# Reshaping a minibinder against holo-[acyl-carrier-protein] synthase

An arginine gave this site its character: projecting from a target helix beside a hydrophobic patch, it offered both a charged tip for salt bridges and a long stem for packing. The target was holo-[acyl-carrier-protein] synthase from Gammaproteobacteria, and the design was an 87-residue minibinder. All structures and binding outcomes described here were predicted by computation, and none was measured.

Target sequence: MMPTGTGIDIVEVERIKTILAQKNGPRFMQKILHASEISECQSYSNQAAYVAKRFAVKEAMAKALGTGIGTQLAFTDMYVEHDALGKPELKFTQDCTQRLNLQDKHVLLSIADEAAYAVAHVMLFAK

Starting binder sequence: GVSDDDVETVVFRFRGREYELRLSEGMAKLVKEILETGDLQLLRMVFLGLDMDNVEDPEAFRAFREFLRSIAPLIERRLEEARRARQ

At the start, that arginine, target Arg15, formed salt bridges with binder Glu33 and Asp39 and packed against binder Leu42. The binder's second helix laid Met45 and Leu48 across target Ile16, Ile19, Phe28, Phe55 and Phe75, while binder Asp51 paired with target Lys31. Each step was made from the best design so far, called the baseline, and judged against it.

Step 1. The substitution Q41R, in the binder's second helix, had a strongly negative predicted effect. Binder Gln41 had hydrogen-bonded to target Asp9 and rested against target Phe55. Arginine might have seemed a natural partner for the aspartate, but the model could no longer place the binder reliably, leaving no new contacts to explain the loss.

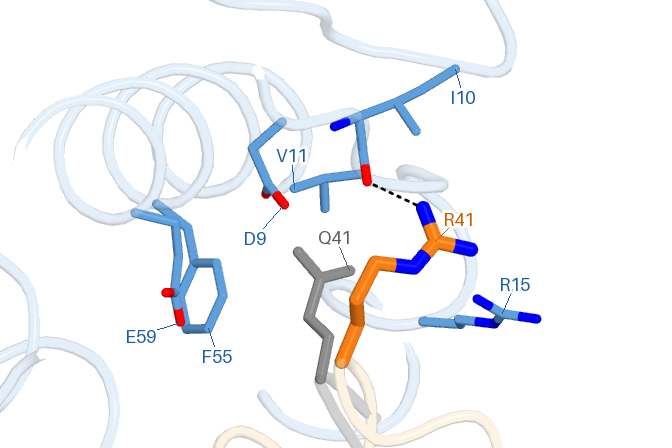
Q41R is shown near target Asp9, Phe55 and Glu59, with the old side chain gray, the new one orange and target residues blue. The close-ups each come from a single predicted structure, whose polar contacts are dashed; the discussion ignores those that don't recur across predictions.

Step 2. Q41R was combined with neighboring L40E and the loop substitution N54D, and the predicted effect was positive. Binder Arg41 now formed a salt bridge with target Asp9, hydrogen-bonded to the backbone of target Ile10 and packed against target Glu59, despite lying near the target's positive Arg15 and Lys63. Elsewhere, backbone hydrogen bonds to target Gln22 and Lys31 appeared, while binder Asp39 lost its salt bridge. Binder positions 40 and 54 had no lasting target contact before or after, so one or both may have helped indirectly, perhaps by offsetting the added positive charge. All three substitutions entered the baseline.

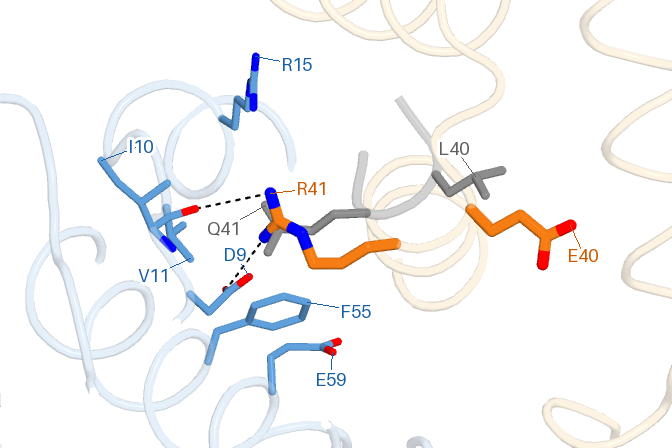
Q41R and L40E are shown with target Asp9, Ile10, Arg15 and Glu59.

Step 3. G26N, in the first helix, left predicted binding about the same. Binder Gly26 had only grazed target Thr18, whereas asparagine packed against it and hydrogen-bonded to target Glu14. The binder's loop also traded one salt bridge for another. The added contacts at the edge of the site brought no clear benefit, and the substitution was dropped.

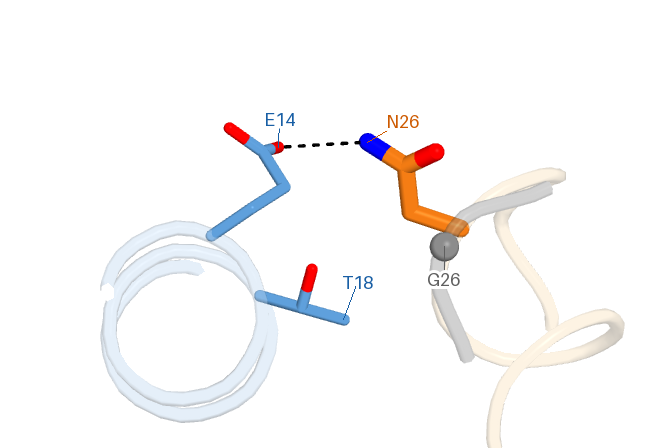
G26N is shown beside target Glu14 and Thr18.

Step 4. The predicted effect of L23I, in a binder loop, was neutral. Neither leucine nor its isomer made a persistent contact with the target, so moving the side chain's branch point plausibly mattered little to the interface. The baseline kept Leu23.

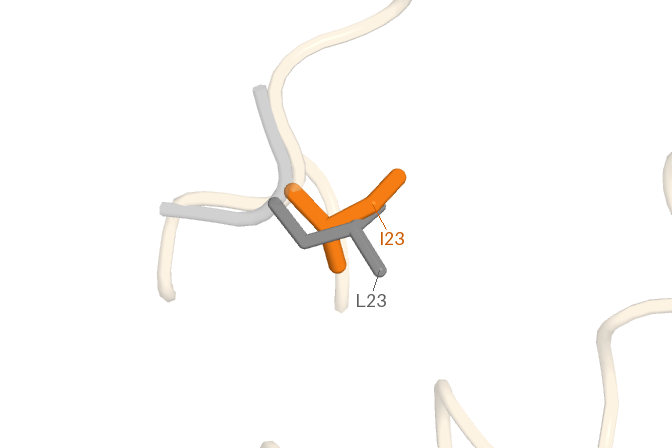
L23I is shown with no target residue near enough to be drawn.

Step 5. M45S and L48F in the second helix, with E56P in a loop, made the design much less likely to bind, by the model. Binder Met45 had spanned target Ile16, Ile19, Phe28 and Phe55, but the small, polar serine reached only Phe55. Binder Phe48 still met target Phe28 and Phe75, though without the backbone hydrogen bond to target Lys31, and binder Pro56 lost the contact with target Gly70. Uncovering the hydrophobic patch seemed the likeliest cause, although no substitution was tested alone. None was kept.

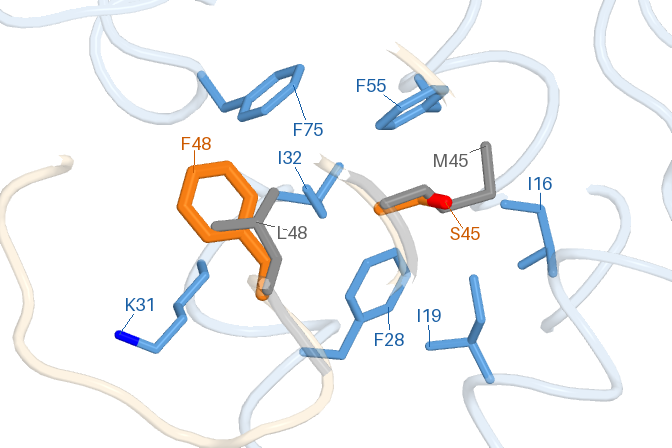
M45S and L48F are shown among target Ile16, Ile19, Phe28, Phe55 and Phe75.

Step 6. Together, M27K and E33Y in the first helix and V55Q in a loop had a large negative predicted effect. Binder Met27 had lain against target Thr18 and Gln22, binder Glu33 had paired with target Arg15, and binder Val55 had touched target Lys31. The variant had no trustworthy placement on the target and was discarded. Losing nonpolar packing and a charge pair at once may have been too much, but the blame could not be divided.

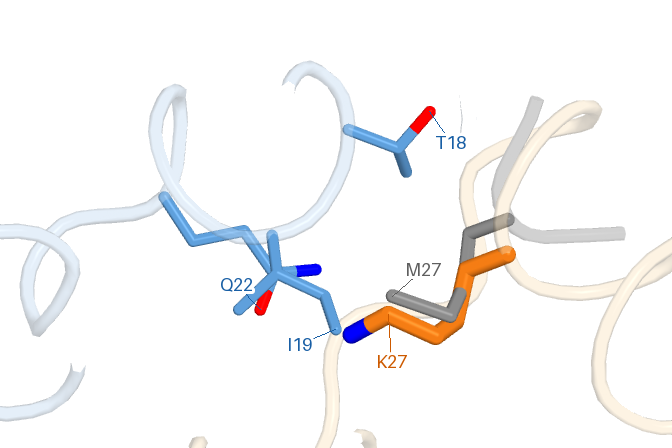
M27K is shown with target Thr18, Ile19 and Gln22.

Step 7. With E33T alone, the design was about as likely to bind as before, by the model. The short, neutral threonine gave up the salt bridge to target Arg15 and scarcely reached that residue. The bridge therefore seemed dispensable, as charge pairs competing with water often are. Glu33 stayed in the baseline.

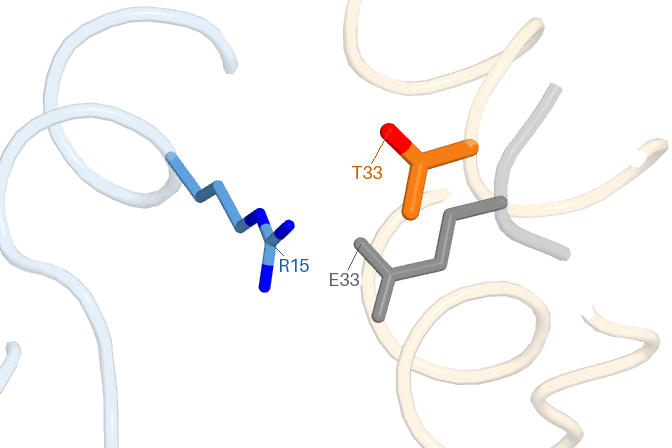
E33T is shown next to target Arg15.

Step 8. R22K in the second strand, S24F in the following loop and E33N in the first helix gave a sharply negative predicted effect. Binder Arg22 had made a backbone hydrogen bond to target Gln22, binder Ser24 had brushed target Thr18, and binder Glu33 had paired with target Arg15. No dependable complex emerged, and the set was rejected. Since R22K was conservative and position 33 had tolerated losing its charge, the bulky phenylalanine was the leading suspect, though an unproven one.

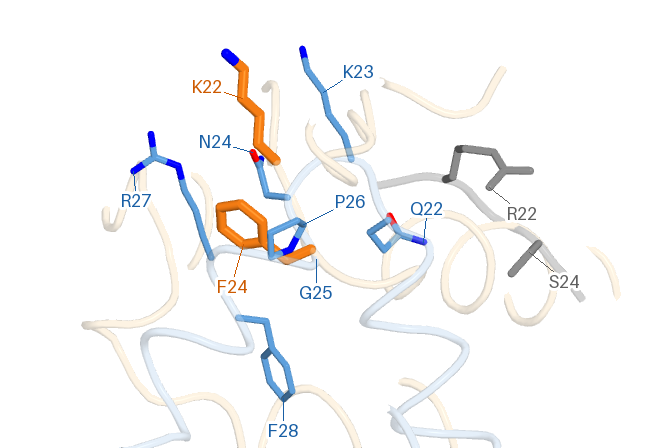
S24F and R22K are overlaid on the earlier design's pose, near target Gln22, Lys23, Asn24 and Phe28.

Step 9. R22E, E40P and E80R together made no appreciable difference to predicted binding. Binder Glu22 kept the backbone hydrogen bond to target Gln22, and neither binder position 40 nor position 80, in the third helix, steadily engaged the target. Elsewhere, binder Met45 lost touch with target Phe28, and binder Leu48 lost its hydrogen bond to target Lys31. The baseline was unchanged.

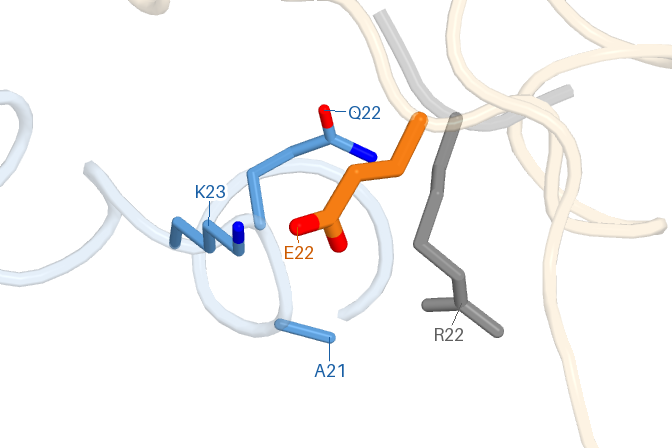
R22E is shown with target Ala21, Gln22 and Lys23.

Step 10. E20L in the second strand, with R41Q and L48I in the second helix, had a neutral predicted effect. Binder Gln41 returned to its original contacts with target Asp9 and Phe55, suggesting that arginine was not essential in this setting. Binder Ile48 still covered target Phe28 and Phe75 and also reached target Ile32, while binder position 20 stayed at the fringe. None of the three was carried forward.

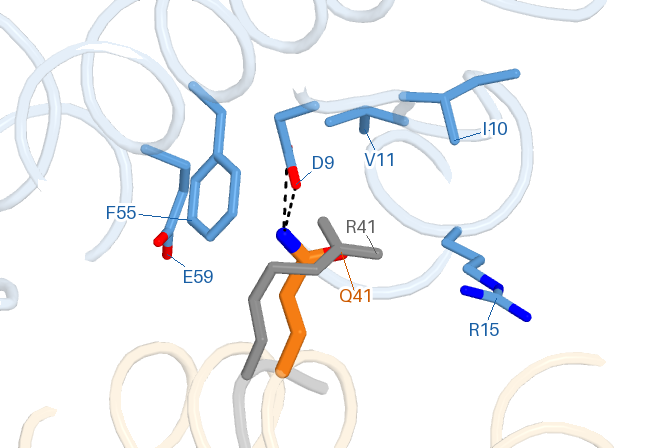
R41Q is shown near target Asp9, Ile10, Phe55 and Glu59.

Step 11. Predicted binding held steady with the loop substitution M52W. Binder position 52 made a backbone hydrogen bond to target Lys31 both before and after, and such a bond can be indifferent to the side chain. Nearby, binder Asp53 gained a salt bridge to target Arg27 as binder Asp51 lost one to target Lys31. Met52 was retained.

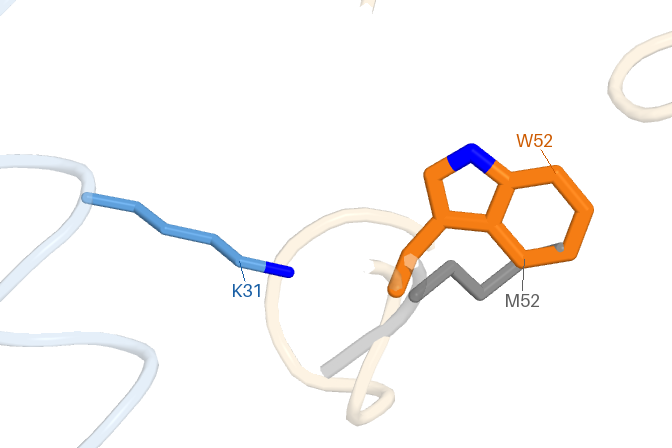
M52W is shown beside target Lys31.

Step 12. L30F in the first helix, L42F in the second and D51K in the loop left the design far less likely to bind, by the model. Binder Phe30 preserved the packing against target Arg15 and Ile19, but binder Phe42 lost its hold on that arginine. Binder Asp51 had paired with target Arg27 and Lys31; lysine broke both bridges and put a positive charge beside target Arg27. Backbone hydrogen bonds to target Lys31 also disappeared. Repulsion was a plausible contributor, but could not be separated from the added bulk, and all three were discarded.

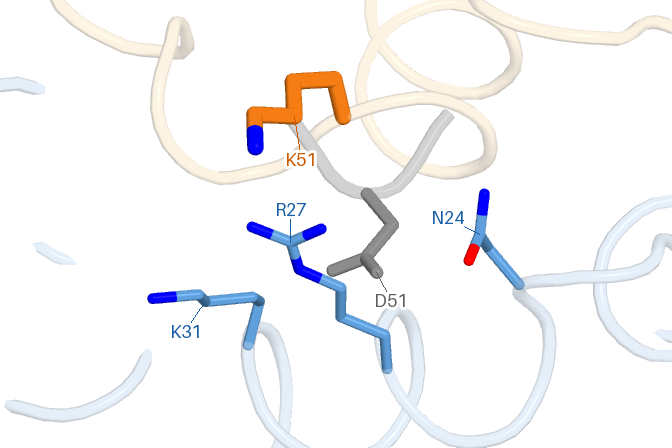
D51K is shown with target Asn24, Arg27 and Lys31.

Step 13. The combination of E20Q, L42V and L50V was roughly neutral in its predicted effect. Binder positions 20 and 50 remained in only glancing contact, and the shorter Val42 largely withdrew from target Arg15. Binder Met45 picked up packing against that arginine, perhaps compensating. A smaller residue at position 42 was thus tolerated in this company, but the baseline stood.

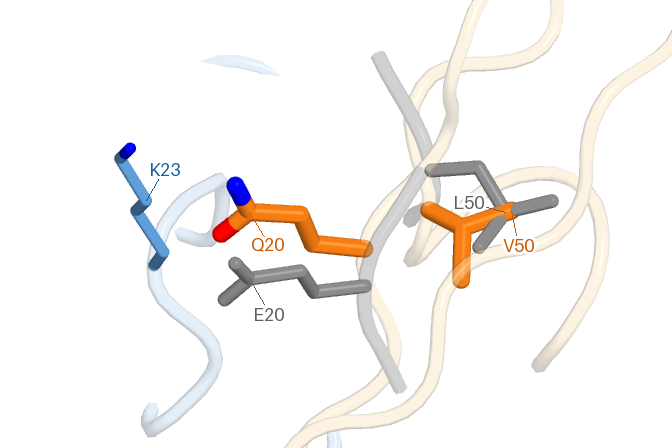
E20Q and L50V are shown with target Lys23.

Step 14. S24K, in the loop before the first helix, had a strongly negative predicted effect. Binder Ser24 had made only faint contact with target Thr18, yet with lysine the model found no convincing arrangement of the complex. That contact hardly explained so large a loss. Taken with step 8, the result suggested that a large side chain either lacked room here or disturbed the start of the helix. Serine stayed.

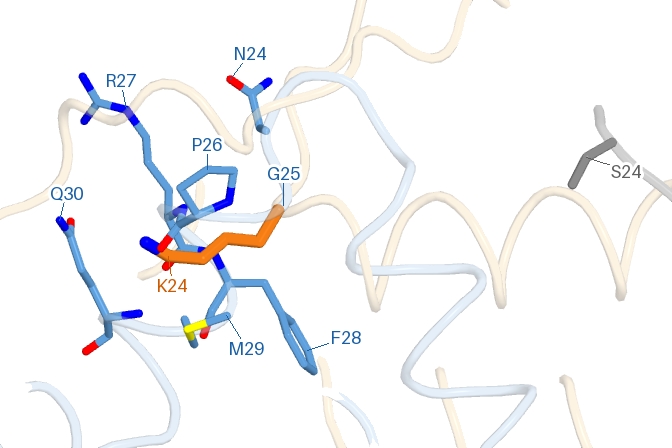
S24K is overlaid on the earlier design's pose, near target Asn24, Pro26, Arg27 and Phe28.

Step 15. R22E on its own made the design more likely to bind, by the model. Binder Glu22 kept the backbone hydrogen bond to target Gln22, added a hydrogen bond to the backbone of target Lys23 and packed against that lysine. An acidic residue probably suited this lysine-bearing target loop better than arginine had. In step 9 these extra contacts had not formed, so the accompanying substitutions may have masked the benefit. R22E joined the baseline.

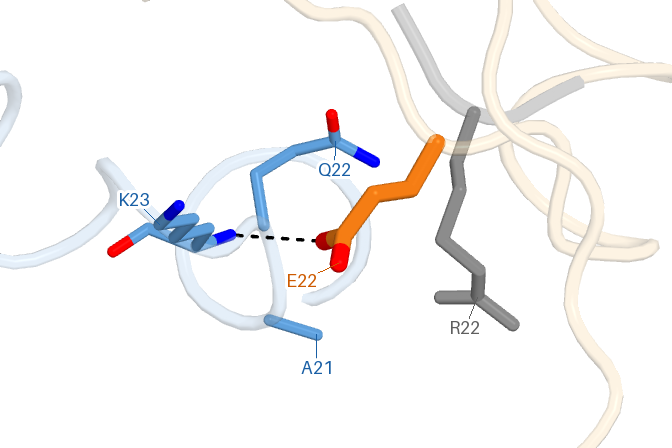
R22E is shown alongside target Ala21, Gln22 and Lys23.

Step 16. For L42F alone, the predicted effect was large and negative. Phenylalanine still packed against target Arg15, and binder Arg41 and Asp51 even gained contacts, so the contacts did not account for the result. With valine tolerated and both phenylalanine variants faring badly, a size limit at binder position 42 seemed likely. L42F might therefore also have been enough to cause the loss in step 12. Leu42 was kept.

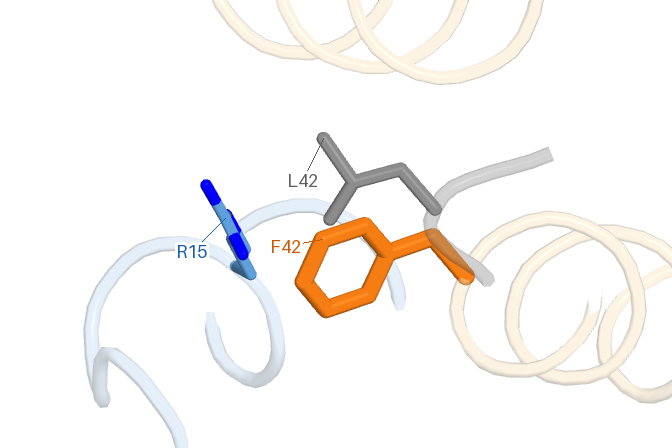
L42F is shown against target Arg15.

The best design overall came from step 15 and carried R22E, L40E, Q41R and N54D. By the model, it was far more likely to bind than the starting design, and its interface was predicted with confidence.

Final binder sequence: GVSDDDVETVVFRFRGREYELELSEGMAKLVKEILETGDERLLRMVFLGLDMDDVEDPEAFRAFREFLRSIAPLIERRLEEARRARQ

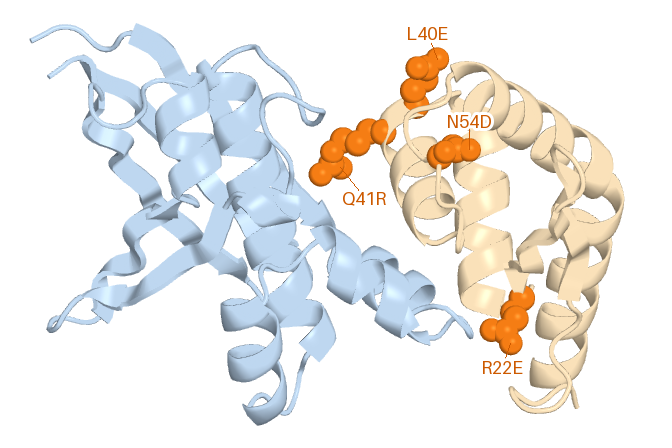
The whole final complex is shown with the target pale blue, the binder pale orange and the side chains that differ from the start as orange spheres.

The predictions favored a binder that covered the target's hydrophobic patch with nonpolar side chains from its second helix: Met45 against target Ile16, Ile19 and Phe55, and leucine or isoleucine at position 48 against target Phe28 and Phe75. Beside them, binder Leu30 and Leu42 packed against target Arg15, and binder Met27 lay against target Thr18 and Gln22. Around this center, the favored design matched charges, with binder Glu20 and Glu22 near target Lys23 and binder Asp51 facing target Arg27. Binder Arg41 paired with target Asp9, but succeeded only in the company of added acidic residues, and glutamine appeared a workable alternative. The salt bridge from binder Glu33 seemed optional.

The clearest things to avoid, in these predictions, were phenylalanine at binder position 42, lysine in place of the small Ser24, and Q41R alone in the starting sequence. Shrinking binder Met45 to serine and putting lysine at binder position 27 or 51 also looked unfavorable, although each was tested only alongside other substitutions.